Scientist: The target is a HEPN domain-containing protein from Gammaproteobacteria.

Target sequence: MKSAELENLVKTGHLIKEPPLPGEVRHSLKRAANLLRDAGRAGTSDGRFSLAYESAYAYARAALRRAGFRSSARYMAFQCLVHTADTSKQDWRVFDDAHRTRNKIAYDGEPLETLGMRTDLVEELLNATERLAKCLRESEDSCDHER

Starting antibody Fv, numbered sequentially along each chain: VH: DVQLQESGPSLVKPSQTLSLTCSVTGDLRKVLAVSWIRKFPGNRLEYMGYVEVSGREYYNPSLKSRISITRDTSKNQYYLDLNSVTTEDTATYYCANENLAYWGQGTLVTVSA VL: DIVLTQSPATLSVTPGNSVSLSCRASQSVKSVLHWYQQKSHESPRLLIKAASTRNSGIPSRFSGSGSGTDFTLSINSVETEDFGMYFCQQSNSNPPTFGGGTKLEIK

Modelled complex:
């Protein structure tokens, strides 16, 4: 985790420094894990995408909150994963594609099937989210061990 | 209201690296990434790439890894480096925000022996 | 890369008349198409975003329409300050690409 980079984003106004409440991060990670499990059980591509996206966002937000920062902008939580979770460039691009697809749904009002979403995006999103979840569990364990 | 301003040399020799700076002032929250765009003689526009305020980047594949876009968040400055330039790189270079709503004034760079 | 073809290349108009500018994409860009105006010695100015949404501060005489592959920028009652270059730009697919432009000039 790269606190100096996040502190610079407070100076620019992109982030707000705010310690998490007791238990907040644990609850948020549990919620994110529940969403990911529900995504794996979803019966439609639309439902699977929506749940996988919300799980990815919940993990990204939890990572930012664990670092002691917040933002109301979803894209800032995803952007900051390079600092809060050491997310790979490959996974950045998957999260960016997912966020862009979600925004197209919000602006255009069309279902995923008519938007021409690439057929492998949902699977890539699930896999990237699983890697993020694992990274956050291992990082938490490492931090707890070192203290 | 945010302002972007390009700076750097106006003349670069072939095979050298073209290096430009974009300085960002005003409401910094309105800039989530800085994009670089160039306009060739004859009015053709090319999107070159961006770097986000977090440091994540994207480059147009057409630039074949000649391009590097970086930033210094503490200075609110964003940098374009284009390696191994030729006369075909002569253009007006612009910086803009992520959705191309705010643009700098542009700087003409001529690549000539 | 998605190719955007603008037509006509040049459009001559008497101030007060209305015009339409065309942008055609080589494949669907959905509604993720934007319009810019660029006057001589100035930076591009965002007019229309997402096919039909006017950017803040853009006069109501500018409007956009279309989706998929066919898009139109309309200027009702052209004013003398409207002369210059007009570009469309898509950001549905990376890399973002621009059209070749339409020059709007006084008749």
């Amino acid at each position: 985790m790269k606190s100096a980079e996040l502190e610079n984003l407070v100076k620019t106004g992109h982030l707000i420094k705010e310690p998490p409440l007791p238990g907040e991060v644990r609850h948020s990670l549990k919620r994110a894990a529940n969403l990911l499990r529900d995504a794996g059980r979803a019966g439609t591509s639309d439902g699977r995408f929506s749940l996988a996206y919300e799980s990815a966002y919940a993990y990204a937000r939890a990572a930012l909150r664990r670092a002691g920062f917040r933002s109301s902008a979803r894209y800032m939580a995803f952007q900051c994963l390079v600092h809060t979770a050491d997310t790979s460039k490959q996974d950045w691009r998957v999260f960016d594609d997912a966020h862009r697809t979600r925004n197209k749904i919000a602006y255009d009002g069309e279902p995923l099937e008519t938007l021409g979403m690439r057929t492998d995006l949902v699977e890539e999103l699930l896999n990237a989210t699983e890697r993020l979840a694992k990274c956050l569990r291992e990082s938490e364990d490492s931090c707890d061990h070192e203290r | 209201d945010v302002q972007l301003q390009e700076s750097g040399p106006s003349l670069v020799k072939p095979s050298q690296t073209l290096s430009l700076t974009c300085s960002v002032t005003g409401d910094l929250r309105k800039v989530l990434a800085v994009s670089w765009i160039r306009k060739f003689p004859g009015n053709r526009l090319e999107y070159m790439g961006y770097v986000e305020v977090s440091g994540r980047e994207y480059y147009n594949p057409s630039l074949k890894s000649r391009i590097s876009i970086t930033r210094d968040t503490s200075k609110n400055q964003y940098y374009l480096d284009l390696n191994s330039v030729t006369t075909e790189d002569t253009a007006t270079y612009y910086c803009a925000n992520e959705n191309l709503a705010y643009w700098g004034q542009g700087t003409l760079v001529t690549v000539s022996a | 890369d998605i190719v955007l073809t603008q037509s006509p290349a040049t459009l001559s108009v008497t101030p007060g008349n209305s015009v339409s500018l065309s942008c055609r994409a080589s494949q669907s860009v959905k509604s993720v198409l934007h319009w810019y105006q660029q006057k001589s010695h100035e930076s591009p100015r965002l007019l229309i975003k997402a096919a039909s949404t006017r950017n803040s501060g853009i006069p109501s005489r500018f409007s956009g329409s279309g989706s998929g592959t066919d898009f139109t920028l309309s200027i009702n009652s052209v004013e003398t300050e409207d002369f210059g270059m007009y570009f469309c730009q898509q950001s549905n697919s990376n890399p973002p690409t621009f059209g070749g432009g339409t020059k709007l000039e006084i008749k």

Colleague: Every structure and outcome here is a computed prediction, and no binding has been measured.

Scientist: The first candidate is heavy R29G, in CDR-H1, where the arginine rests against target G13. Is it predicted to strengthen binding?

Colleague: No, predicted binding stays about the same. The glycine makes a backbone-to-backbone hydrogen bond with target T12, so the main chain may make up for the lost side chain. The starting design remains the reference.

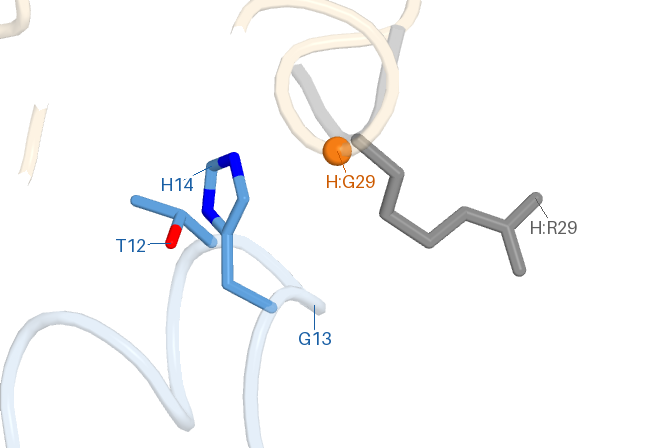
Heavy R29G near target T12, G13 and H14, with the old side chain in gray, the new residue in orange and the target in blue. Dashes in these pictures mark polar contacts in a single prediction; the text follows the consensus of the predictions, so the two can differ.

Scientist: Heavy R56, in CDR-H2, touches target V82 and W92 and forms a salt bridge with D96. How does R56Y affect predicted affinity?

Colleague: There is no discernible effect, so it is not kept. The tyrosine lies against target Q79, V82, K89 and W92 and hydrogen-bonds to the backbone of V82 and T87. Those contacts probably offset the lost salt bridge.

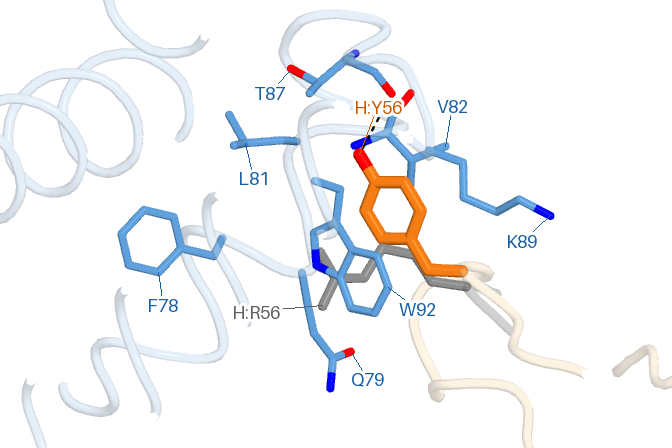
Heavy R56Y with target Q79, V82, T87, K89 and W92.

Scientist: Does heavy R56V, replacing that same arginine, undermine what the reference does well?

Colleague: Yes, predicted binding weakens, and the model cannot settle on a placement for the antibody. Valine may be too short to replace the arginine's contacts as tyrosine does. The arginine stays.

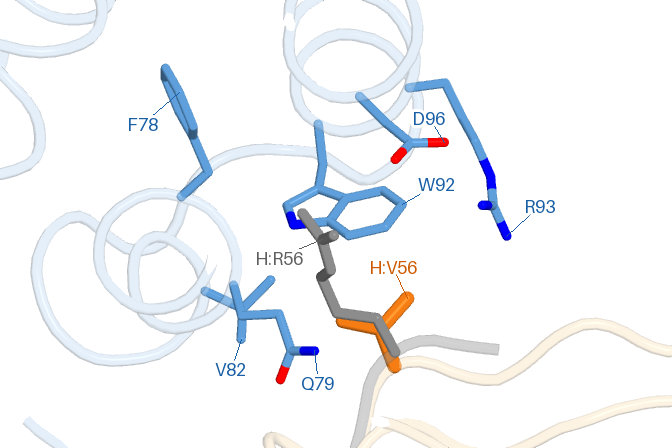
Heavy R56V with target V82, W92, R93 and D96.

Scientist: Heavy L32 touches target Y75 and M76, with a backbone hydrogen bond to Q79. Heavy V53 touches target L9, H14 and M76. Does L32V+V53M strengthen binding in the model?

Colleague: No, modelled binding gets weaker, and both changes are dropped. Heavy V32 keeps the leucine's partners, while heavy M53 loses target M76 and gains a backbone hydrogen bond to Q79. The longer methionine may fit less well, but the two effects cannot be separated.

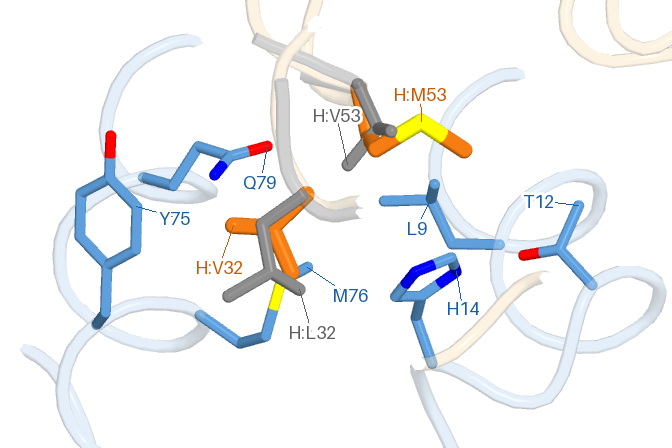
Heavy L32V+V53M with target L9, H14, Y75, M76 and Q79.

Scientist: Heavy S54 hydrogen-bonds with target Q79 and H83, while light N92, in CDR-L3, has no consistent partner. What is the expected effect of heavy S54L + light N92F?

Colleague: Predicted affinity increases, and this becomes the reference. The leucine nestles among target E5, L9, Q79, C80 and H83 and keeps a backbone hydrogen bond to Q79. The phenylalanine leans on target K104 and hydrogen-bonds to it through its own backbone. Heavy Y50 also gains a hydrogen bond to target D96. Burying more nonpolar surface probably helps, though this candidate alone cannot divide the credit.

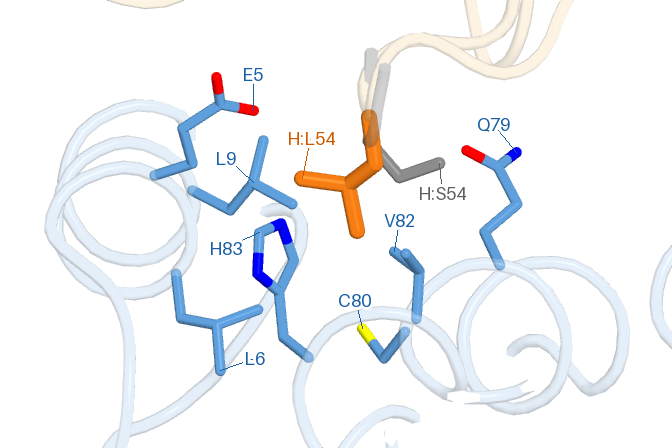
Heavy S54L with target E5, L9, Q79, C80 and H83.

Scientist: Heavy V53 now touches target M76 and makes a backbone hydrogen bond to Q79. Does V53F undermine the reference?

Colleague: Yes, predicted binding is much weaker, with no reliable arrangement of the complex. Together with the methionine candidate, this suggests little room for a larger side chain here. The valine stays.

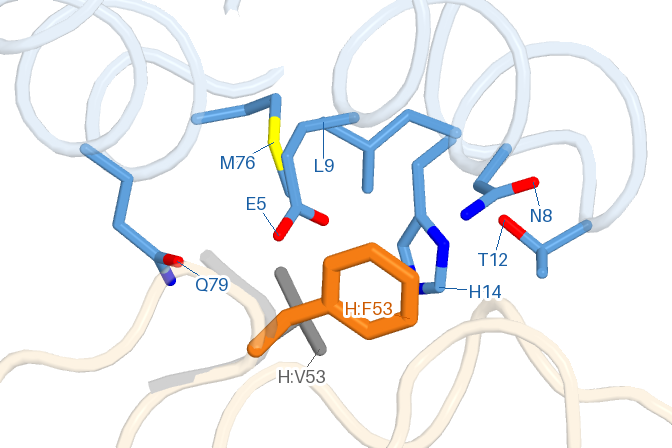
Heavy V53F with target L9, H14, M76 and Q79.

Scientist: In this reference, heavy R56 simply lies against target W92. Is R56I expected to strengthen binding?

Colleague: No, predicted binding stays about the same, and the reference stands. The isoleucine touches target W92 and R93, and heavy E57 gains a salt bridge to R93, but contacts with target M76, K104 and D108 disappear elsewhere. The positive charge again looks dispensable. Isoleucine's extra reach may explain why it fares better than valine, although their references differ.

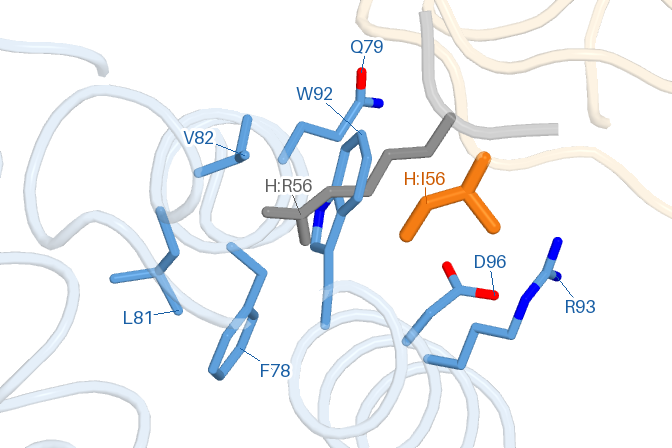
Heavy R56I with target V82, W92, R93 and D96.

Scientist: Heavy L54 sits among target E5, L9, Q79, C80 and H83. What does L54S do to computed affinity, with light F92 still present?

Colleague: Computed affinity decreases, so the leucine stays. Serine recovers its hydrogen bonds with target Q79 and H83 but loses E5, L9 and C80. This isolates a contribution from the leucine and suggests that filling the site matters more than those polar bonds.

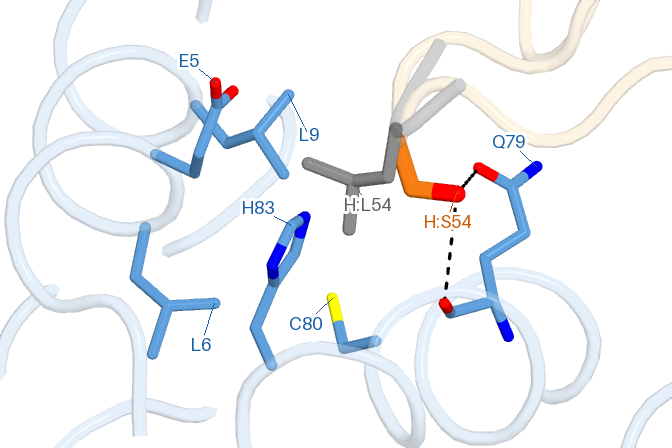
Heavy L54S with target E5, L9, Q79, C80 and H83.

Scientist: Heavy Y50 hydrogen-bonds to target D96 and R100. Heavy E57 has a salt bridge with target K89 and a backbone hydrogen bond to R93. Does Y50E+E57Q undermine the reference?

Colleague: Yes, predicted binding falls sharply, and neither is kept. Heavy E50 and E52 both form salt bridges with target R100, but the bonds to D96 and K89 are gone, and heavy Q57 only grazes target R93. The new charge pairs apparently cannot replace that network, though either change could be responsible.

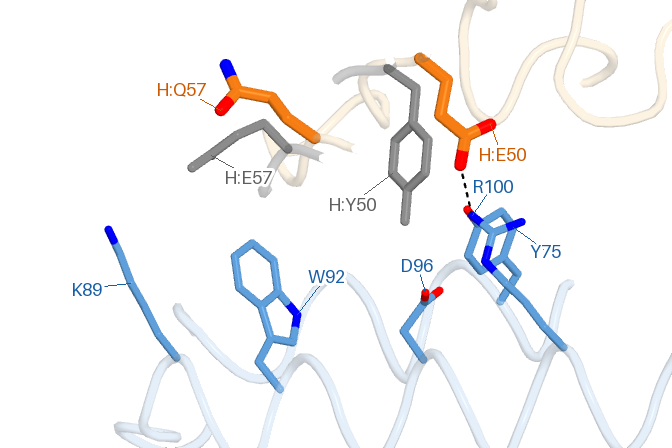
Heavy Y50E+E57Q with target K89, D96 and R100.

Scientist: Heavy A33, in CDR-H1, just brushes target Y75. Does A33Y strengthen predicted binding?

Colleague: No, predicted binding gets much weaker, and the model finds no convincing way to seat the antibody. A light contact need not mean spare room, and the ring may crowd the target or the neighboring antibody loop. The alanine stays.

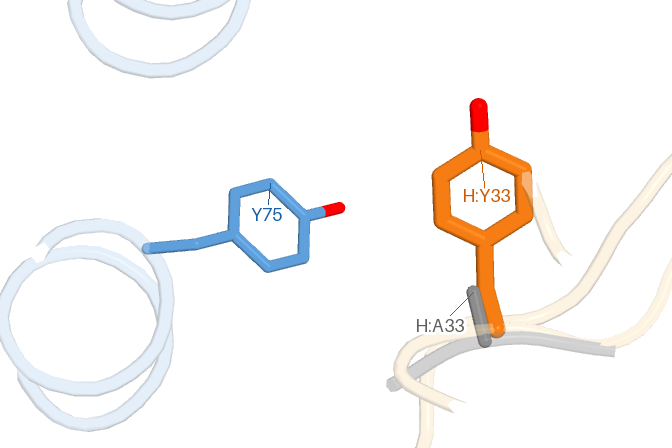
Heavy A33Y with target Y75.

Scientist: Heavy E52 touches target Y75 and Q79, hydrogen-bonds to Y75, and sits near the like charge of D96. Heavy R56 touches target W92. How does E52Y+R56F affect modelled affinity?

Colleague: It has no discernible effect, and the reference is unchanged. The tyrosine contacts target Y75, Q79, W92 and D96, hydrogen-bonding to D96, and the phenylalanine contacts V82, K89 and W92. Heavy L32, however, loses target Y75. Relief of charge repulsion may be offset by the cost of fitting larger rings, but the contacts do not settle it.

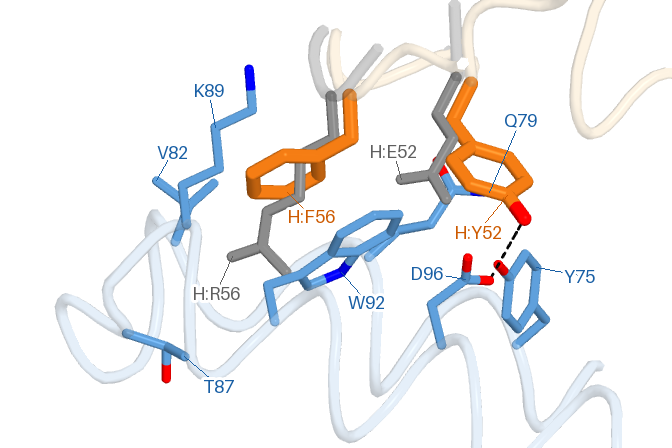
Heavy E52Y+R56F with target Y75, Q79, V82, K89, W92 and D96.

Scientist: Take heavy E52V alone, replacing that glutamate beside target Y75, Q79 and D96. Does it undermine the reference?

Colleague: No, it builds on it: predicted binding improves, and this becomes the reference. The valine fits against target Y75, Q79 and W92. Heavy R56 gains target K89 and a hydrogen bond to the backbone of T87, while target M76 trades heavy V53 for heavy L32. Removing a negative charge near target D96 probably helps. The tyrosine candidate removes it too without a gain, so compact size may also matter.

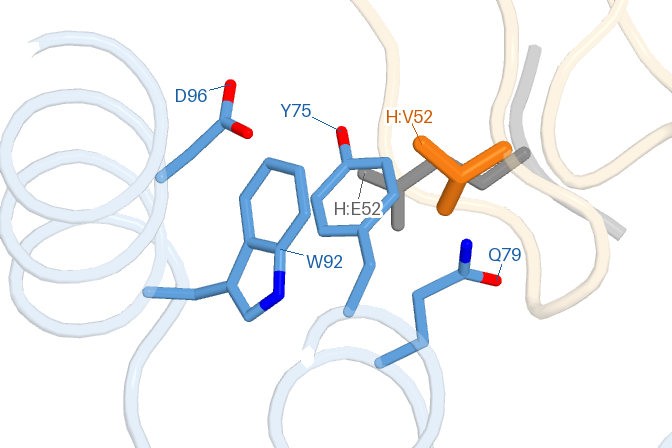
Heavy E52V with target Y75, Q79, W92 and D96.

Scientist: Heavy L54 now touches target L9, Q79 and C80, with its backbone hydrogen bond to Q79. Is L54D predicted to strengthen binding?

Colleague: No, predicted binding gets far weaker, and no dependable complex emerges. Aspartate would probably bury a charge against nonpolar target side chains, with the acidic E5 nearby. The leucine stays.

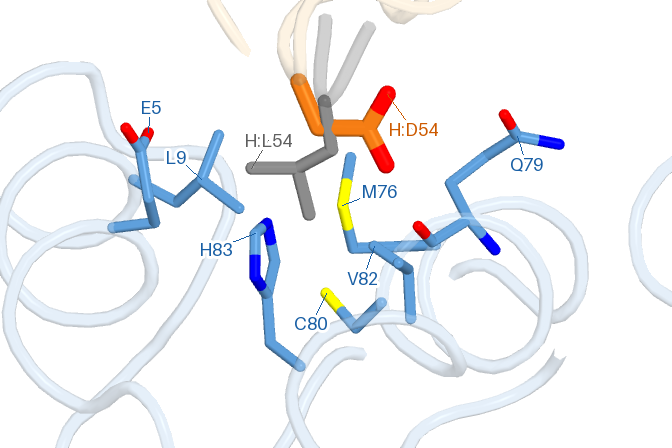
Heavy L54D with target E5, L9, Q79 and C80.

Scientist: Heavy V31 makes a backbone hydrogen bond to target H14. What is the expected effect of V31I+L54E, which also replaces that leucine?

Colleague: Predicted affinity decreases greatly, and both are dropped. The antibody sits differently, with heavy I31 making no lasting contact. Heavy E54 leaves the leucine's site for a salt bridge with target R100, close to the like charge of D96. That fits a site that disfavors acids, though V31I may contribute.

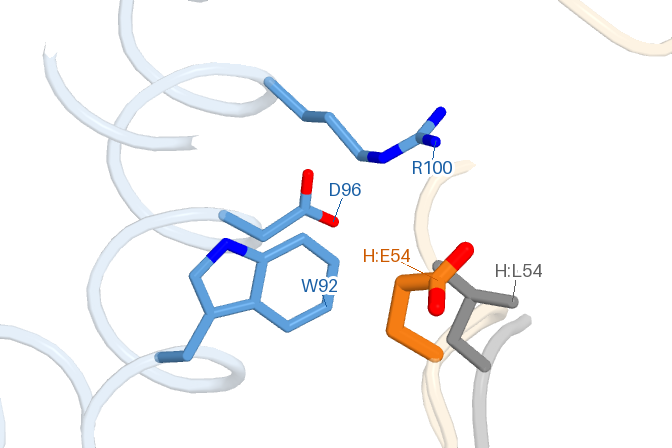
Heavy L54E with target W92, D96 and R100, with the old binder laid onto the new pose.

Scientist: Heavy R56 touches target K89 and W92 and hydrogen-bonds to the backbone of T87, while heavy L54 lies against target L9, Q79 and C80. Does L54S+R56A undermine the reference?

Colleague: Yes, predicted binding is far weaker, so neither is kept. Serine again bonds with target Q79 and H83 but gives up L9 and C80. Alanine retains only target W92, and heavy Y50 loses target R100. Serine alone is already unfavorable in the earlier reference, and shortening heavy R56 probably adds to the loss.

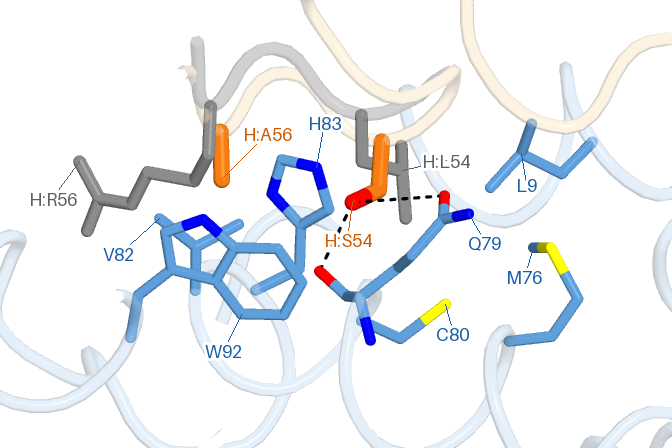
Heavy L54S+R56A with target L9, Q79, C80, H83 and W92.

Scientist: Which design comes out best overall?

Colleague: The one carrying heavy E52V+S54L and light N92F. It is predicted to bind far better than the start, with moderate confidence in the interface.

Its sequence is: VH: DVQLQESGPSLVKPSQTLSLTCSVTGDLRKVLAVSWIRKFPGNRLEYMGYVVVLGREYYNPSLKSRISITRDTSKNQYYLDLNSVTTEDTATYYCANENLAYWGQGTLVTVSA VL: DIVLTQSPATLSVTPGNSVSLSCRASQSVKSVLHWYQQKSHESPRLLIKAASTRNSGIPSRFSGSGSGTDFTLSINSVETEDFGMYFCQQSFSNPPTFGGGTKLEIK

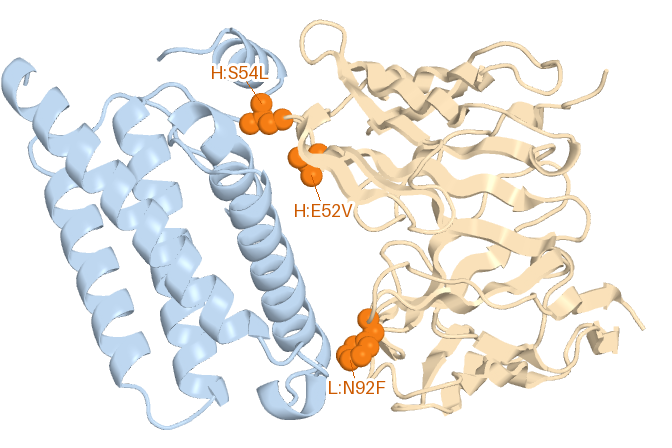
The whole final complex, with the target in pale blue, the binder in pale orange and the side chains that differ from the start as orange spheres.

Scientist: What does this target want from a binder?

Colleague: The predictions favor a nonpolar center in CDR-H2: leucine at heavy 54 against target L9, Q79 and C80, and compact valines at heavy 52 and 53. Heavy L32, V53 and L54 all make backbone hydrogen bonds to target Q79. Heavy 56 seems to need a sizeable side chain by target W92, but not a charge.

Around that center, they favor retaining heavy Y50 for hydrogen bonds to target R93, D96 and R100, and heavy E57 for its salt bridge to K89, although those two are only changed together. Light F92 reaches target K104, L115 and G116, but its own contribution is unresolved.

They disfavor serine or an acid at heavy 54, glutamate at heavy 52 near target D96, large rings at heavy 33 or 53, and very short side chains at heavy 56.